Designing a minibinder against ribonuclease VapC

The target is ribonuclease VapC from Propionibacteriales, a member of a family best known from bacterial toxin-antitoxin systems.

Target sequence: MRTQMTDRVLLDSNVLIAAIDSSRQGHLLARSLIESDPRALSVTGQNLREFLSALTRPTSANGYGAPGDRAVADWAEITSTMEFMDETPGSRQLLTSFVSDGKATGKQVHDANLVAVAVEHGATTLITANRCHFERFAEFIEVEELF

The starting design is a minibinder of 94 residues: SIEKFDKYFDEMTPKEQVALIMMRIKYFIKHLDDELADEIIEGLKIARDRLKELNEKDKKKLVDKLKPLVERAAEKMPEDKRKEVIKIYEEMKQ

The two are predicted to dock like this:
Amino acid sequence: MRTQMTDRVLLDSNVLIAAIDSSRQGHLLARSLIESDPRALSVTGQNLREFLSALTRPTSANGYGAPGDRAVADWAEITSTMEFMDETPGSRQLLTSFVSDGKATGKQVHDANLVAVAVEHGATTLITANRCHFERFAEFIEVEELF
Amino acid sequence: SIEKFDKYFDEMTPKEQVALIMMRIKYFIKHLDDELADEIIEGLKIARDRLKELNEKDKKKLVDKLKPLVERAAEKMPEDKRKEVIKIYEEMKQ
């Protein structure tokens, strides 16, 4: 019997993409994580936007070229058992402090936002296929590499 | 045990199998009890065997990542299990 003392985990979007793309390094690890990990997996609105953007972008532009209804169905399927972490006033405040402290510039602000949301919802861990993007945030949340 | 609960384990490469084991061990350390201590030991034995299938660069990298996990696990275990965990880790380095 699983305990109810469950670690909360926020997933980076590249983990969700690895789960639907069998050619990706870490595909089976992503599938295993989503289907069998004992922790409480979570996603946020940023994950949804990034996932849909990647899936519907033309293949000529390094996307998957999926029809919109397919992309939405894939999202619903892979996140069907996950919790959804919304941005809060606290997560926005934490994000702005990351930026004012110089911990995130440019596109890094999006990574900082995932951390801010996770921290404000009490997630203990962020899982990503690209750990180097989150090393600067390791003092705020445990960063776990998918592969 | 870890392989029993994961339908993808047998399809994974040795490197992926070690990565999954490390992921599970981190969780087991946080929630350690006698049953999970035995699961950690069993997982480490499997990881040791899979590390033998890797080139020296990948093996060294994963052995280095395993060290802090082994140390954290050993700190929380009774003496007999602590000695076994340390012994398995020393075998990984060979």
């Amino acid at each position: 019997m699983r305990t109810q003392m469950t670690d909360r985990v926020l997933l980076d979007s590249n983990v969700l993409i690895a789960a639907i793309d069998s050619s990706r390094q870490g595909h089976l690890l992503a599938r295993s994580l989503i289907e069998s990990d004992p922790r409480a997996l979570s996603v946020t609105g940023q994950n949804l936007r990034e996932f849909l953007s990647a899936l519907t972008r033309p293949t000529s532009a390094n996307g998957y070229g999926a029809p919109g209804d397919r992309a939405v169905a894939d999202w619903a399927e892979i996140t069907s058992t996950m919790e959804f972490m919304d941005e809060t006033p606290g997560s926005r405040q934490l994000l702005t402090s990351f930026v004012s402290d110089g911990k995130a510039t440019g596109k890094q602000v999006h990574d900082a936002n995932l951390v801010a949301v996770a921290v404000e919802h009490g997630a203990t861990t962020l899982i990503t296929a690209n750990r180097c993007h989150f090393e600067r945030f390791a003092e705020f949340i445990e960063v776990e590499e998918l592969f | 045990s870890i392989e029993k609960f994961d339908k993808y384990f047998d399809e994974m490469t040795p490197k992926e199998q070690v990565a999954l084991i490390m992921m599970r061990i981190k969780y087991f350390i946080k929630h350690l009890d006698d049953e999970l201590a035995d699961e950690i030991i069993e997982g480490l034995k499997i990881a040791r065997d899979r590390l033998k299938e890797l080139n020296e660069k990948d093996k060294k990298k994963l052995v280095d990542k395993l060290k802090p996990l082994v140390e954290r696990a050993a700190e929380k275990m009774p003496e007999d299990k602590r000695k076994e965990v340390i012994k398995i880790y020393e075998e990984m380095k060979q």

The site on the target includes a helical stretch (L28, L29, R31, S32, L33, E35 and S36), the loop after it (D37, P38 and R39), and D7 in another loop. The end of the target chain adds the acidic strand residues E142, E144 and E145, followed by the hydrophobic L146 and F147.

Every structure and every change in binding described here is a computed prediction, and none has been measured. Edits are always to the binder, and each mutant is compared with the parent sequence, meaning the best design up to that point.

1. What does E16R+K26R do? Both positions lie in the binder's first helix, where E16 rests against target L29 and F147, and K26 grazes target E142 and E144. Result: predicted binding is far weaker, and the parent sequence stays. The mutant cannot be placed reliably on the target, so there are no new contacts to read. Reversing the charge at position 16 is the more drastic change and the likelier cause, though the pair does not separate the edits.

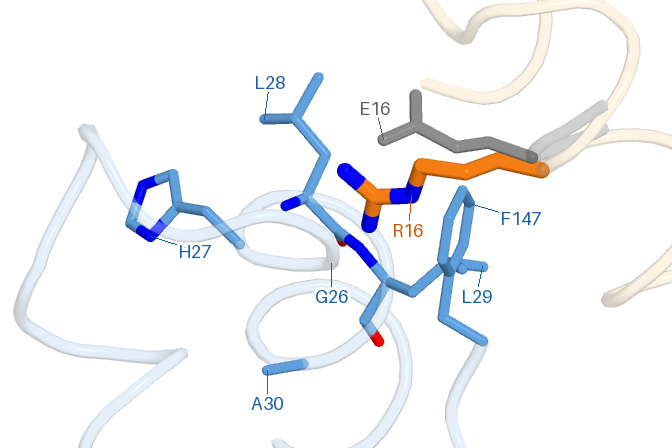
E16R, overlaid on the parent's pose near target L28, L29 and F147, with the old side chain gray, the new one orange and target residues blue. Here and below, any dashes link polar atoms that lie close in one sampled model; the text goes by what most predictions agree on, which may be fewer bonds.

2. How does K15M+R24V fare? In the first helix, K15 lies against target F147, and R24 forms a salt bridge with target D37. Result: predicted affinity decreases, and neither edit is kept. M15 still meets F147, while V24 has no lasting hold on the target. Binder D6 and M23 settle against target S32 and L33, respectively, but this probably cannot repay the loss of a charge pair that valine is unable to form.

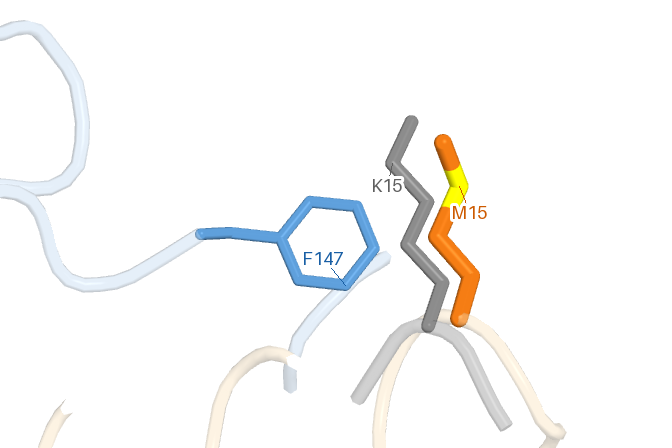
K15M beside target F147.

3. What happens with F5D+R24H? F5, in the binder's opening loop, has no consistent partner on the target, while R24 pairs with target D37. Result: the mutant comes out behind in the prediction and is dropped. D5 only brushes target S36, and H24 makes no persistent contact. Histidine is shorter than arginine and mostly neutral, so the missing salt bridge is again a plausible cause.

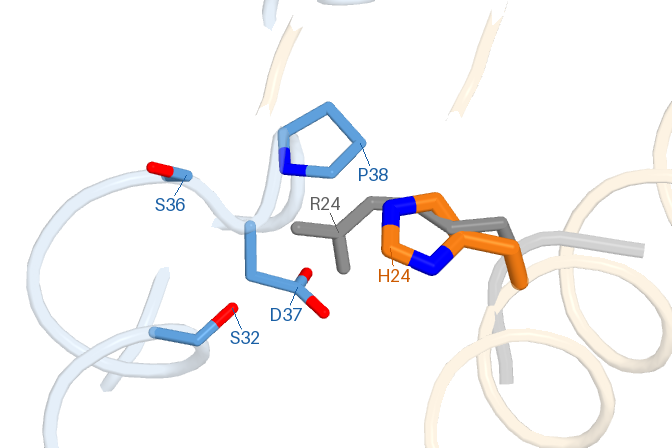
R24H with target S32, S36, D37 and P38.

4. Does K15S+K26R help or hurt? K15 leans on target F147, and K26 just reaches target E142 and E144. Result: predicted binding is stronger, and this mutant becomes the parent sequence. R26 now lies against E144, S15 keeps only a faint touch on F147, and binder K30 loses its salt bridge to target D7. Arginine's broad, positively charged tip may suit the acidic strand, although either edit could be responsible.

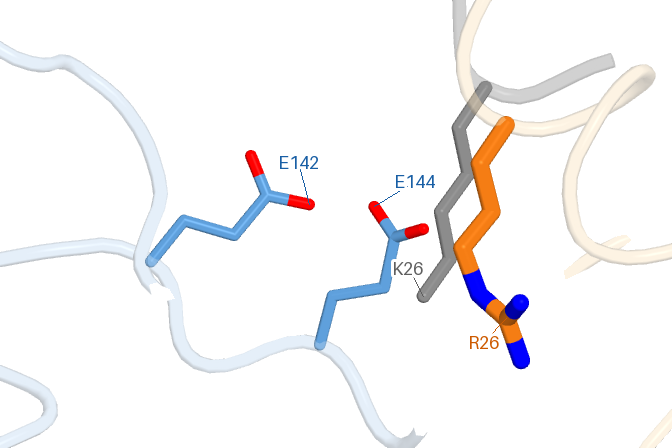
K26R beside target E142 and E144.

5. What follows from D6S+L32P? Both are loop positions, and neither holds the target steadily in the current parent, although D6 has a hydrogen bond to target S32 in the starting design. Result: predicted affinity increases, and both edits are carried forward. Binder S6 hydrogen-bonds to target S32, while binder P32 remains without a regular partner. The small hydroxyl may fit this polar spot well, and proline may stiffen the loop after the first helix.

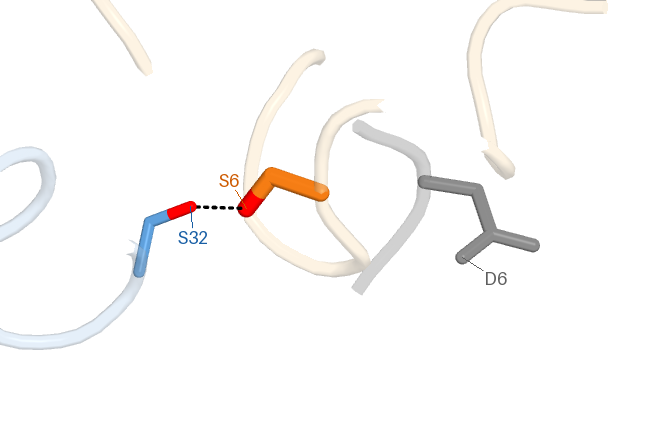
D6S beside target S32.

6. What is the effect of M23L+H31L? M23, in the first helix, lightly touches target L33, D37, R39, E144 and L146. H31, in the following loop, sits against target D7 and hydrogen-bonds to it. Result: the mutant is far inferior by the score and is set aside. L23 only skims target E144, E145 and L146, and L31 lets go of D7. A leucine side chain cannot supply that hydrogen bond, and its branched shape may fit position 23 less well than flexible methionine.

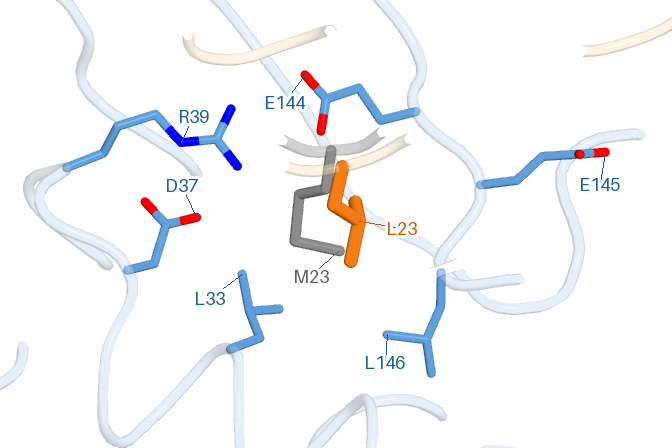
M23L among target L33, D37, R39, E144, E145 and L146.

7. How does F5G+E16R compare? F5 grazes target S32 in this parent, and E16 lies against target L29 and F147. Result: the pair is predicted to weaken binding greatly, so the parent sequence stands. No dependable bound arrangement emerges. Glycine may loosen the loop, but suspicion falls mainly on E16R, which gives the same outcome with a different partner in mutant 1.

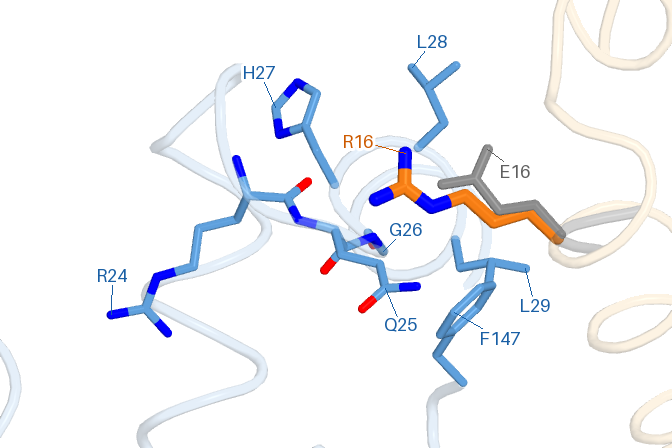
E16R, overlaid on the parent's pose, with target residues R24 through L29 and F147.

8. What comes of S15K+H31N? S15 is in faint contact with target F147, and H31 is hydrogen-bonded to target D7. Result: predicted binding is essentially unchanged, and the parent sequence is retained. K15 rests on F147 again, while N31 merely brushes D7. Either both changes matter little or they offset each other, so the hydrogen bond from position 31 does not appear indispensable.

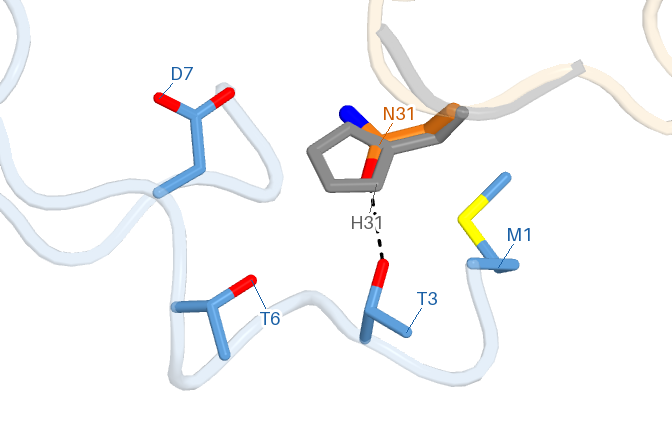
H31N with target M1, T3, T6 and D7.

9. Where does E16S+R26H land? E16 contacts target L29 and F147, and R26 lies along target E144. Result: it comes out far behind in the prediction and is discarded. The binder is modelled in a different placement, with S16 touching and hydrogen-bonding to target E120, including its backbone, and H26 touching and hydrogen-bonding to target E139. Removing both charges may undermine the original arrangement, and the new bonds evidently do not make up for that.

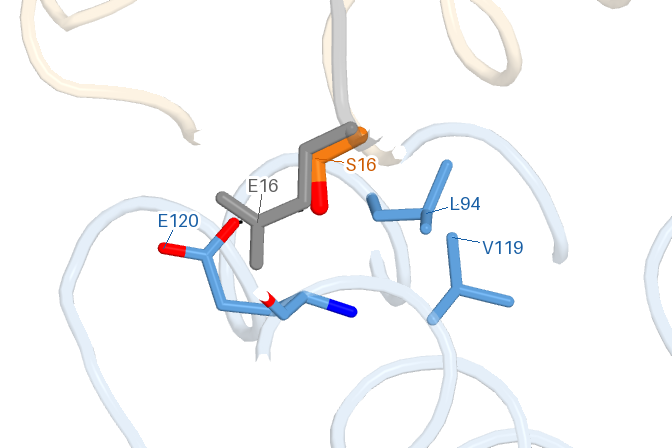
E16S near target L94, V119 and E120, with the parent binder overlaid on the mutant's pose.

10. What if S15K+R26K restores both starting lysines? At present S15 skims target F147, and R26 rests against target E144. Result: predicted affinity decreases, so S15 and R26 remain. K15 lies on F147, K26 still meets E144, and binder M23 gains contact with target L146, so the contacts do not explain the decline. Because S15K also appears in the neutral mutant 8, a preference for arginine at 26 is a reasonable but unproven inference.

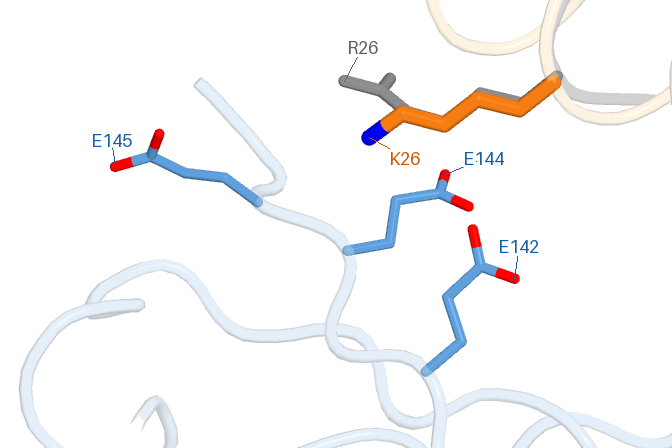
R26K beside target E142, E144 and E145.

11. What does F5L+E16D change? F5 has a glancing contact with target S32, while E16 sits against target L29 and F147. Result: the mutant is superior by the score and becomes the parent sequence. The backbone of L5 hydrogen-bonds to target S36, and D16 keeps L29 but leaves F147. Binder M23 now nestles against target L33, and binder R24 adds a hydrogen bond to S36. Meanwhile, binder Y8 loses contact with target S32, and binder K30 loses a hydrogen bond to target T125. The smaller side chains may let the binder sit more snugly on the target helix while preserving the negative charge at 16.

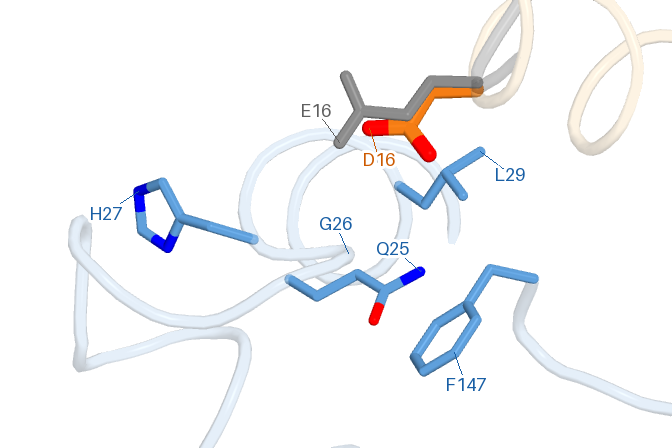
E16D with target Q25, G26, H27, L29 and F147.

12. How does the design respond to S6H+M23W? S6 hydrogen-bonds to target S32, and M23 presses against target L33. Result: predicted binding is much weaker, and the edits are not adopted. H6 preserves the bond to S32, and W23 spreads over target L29, L33 and L146. However, binder R24 loses its links to target S36 and D37. The bulky ring probably gains its hydrophobic contact at the expense of these neighboring polar interactions.

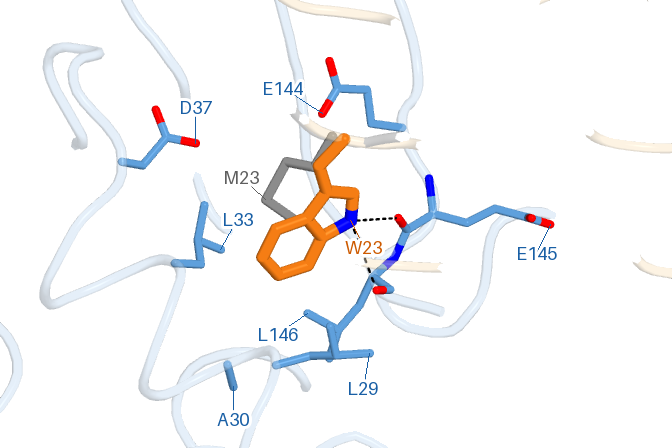
M23W among target residues including L29, L33, D37 and L146.

13. What about M12W+Y27W? M12, in the opening loop, covers target L28 and L29, and Y27, in the first helix, lies against target P38 and R39. Result: predicted affinity decreases sharply, leaving the parent sequence in place. The mutant has no trustworthy position on the target. One or both spots may lack room for tryptophan, but there are no contacts to confirm this.

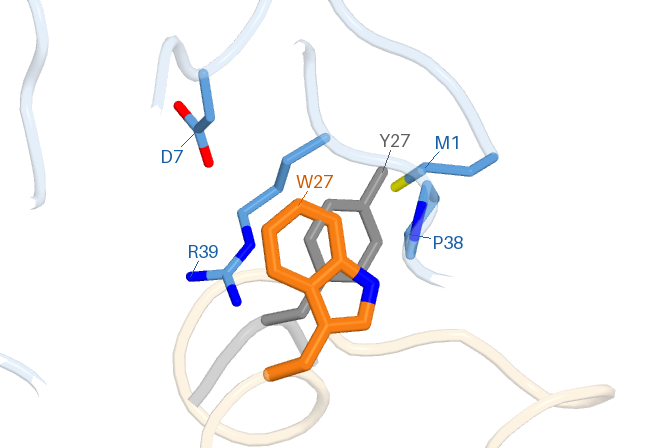
Y27W with target M1, D7, P38 and R39.

14. What does D16F+L20A bring? Both residues belong to the first helix and touch target L29. Result: the mutant is far inferior by the score and is not kept. The prediction fails to settle on a convincing complex. Alanine may leave L29 poorly covered, while phenylalanine puts a large neutral ring where a short acid sits, and either could be costly.

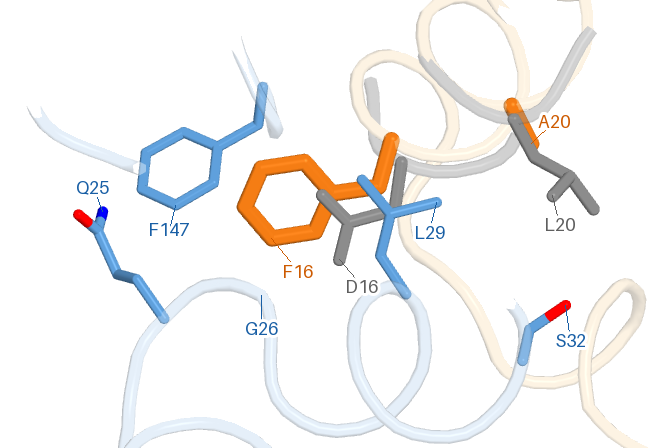
D16F+L20A near target Q25, G26, L29, S32 and F147.

15. How does Y27M+K65W turn out? Y27 rests on target P38 and R39, while K65, in the third helix, grazes target E145 and F147. Result: the pair is predicted to weaken binding severely, and the parent sequence holds. M27 still meets P38 and R39, and W65 only brushes F147. Binder Y8 regains target S32, but binder M23 shifts from target L33 to L146, and binder R24 loses its hydrogen bond to target S36. Losing the tyrosine ring, or the positive charge near the acidic strand, may alter how the binder sits.

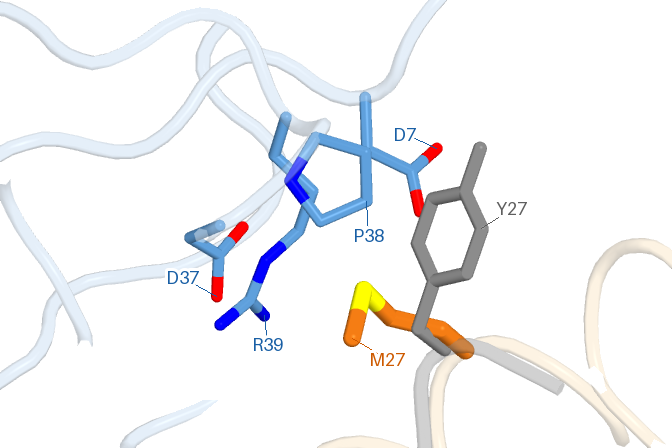
Y27M with target D7, D37, P38 and R39.

The best design overall is mutant 11, which carries F5L+D6S+K15S+E16D+K26R+L32P relative to the start. Its predicted binding is far stronger than the starting design's, and its interface is modelled with confidence.

Final sequence: SIEKLSKYFDEMTPSDQVALIMMRIRYFIKHPDDELADEIIEGLKIARDRLKELNEKDKKKLVDKLKPLVERAAEKMPEDKRKEVIKIYEEMKQ

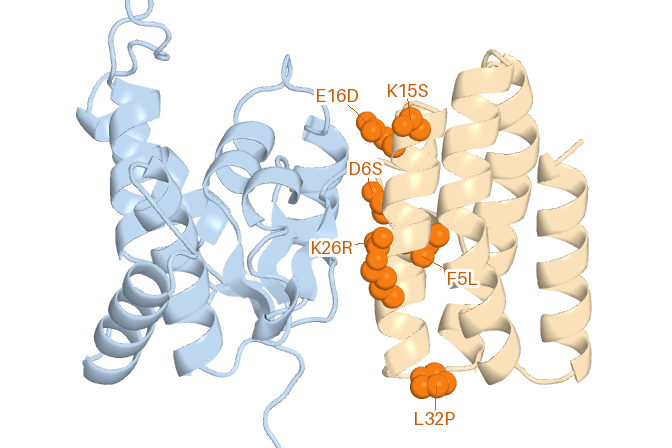
The whole final complex, with the target pale blue, the binder pale orange and the side chains that differ from the start shown as orange spheres.

The predictions favor a binder that covers the target helix's leucines with hydrophobic side chains. Binder Y8 and M12 lie on target L28, binder M12, A19 and L20 on target L29, and a flexible methionine at 23 on target L33. Polar contacts border this patch: binder S6 bonds to target S32, binder K7 and Y8 to target E35, and the backbone of binder L5 to target S36. Arginine is favored at 24, where it reaches both target S36 and D37, and tyrosine at 27, against target P38 and R39. Basic side chains face the target's acids, with binder R26 at E144 and binder K30 at D7 and E142. Position 16 does best with an acid, aspartate in the best design, although its contacts do not explain why.

The predictions disfavor mutants that remove the acid at 16, replace R24 or Y27, put leucine or tryptophan at 23, shrink L20, or add tryptophan at 12 or 65. Because the edits come in pairs, each single-position preference remains an inference. Overall, they favor modest changes in size that preserve the polar contacts around target S36 and D37 over added bulk.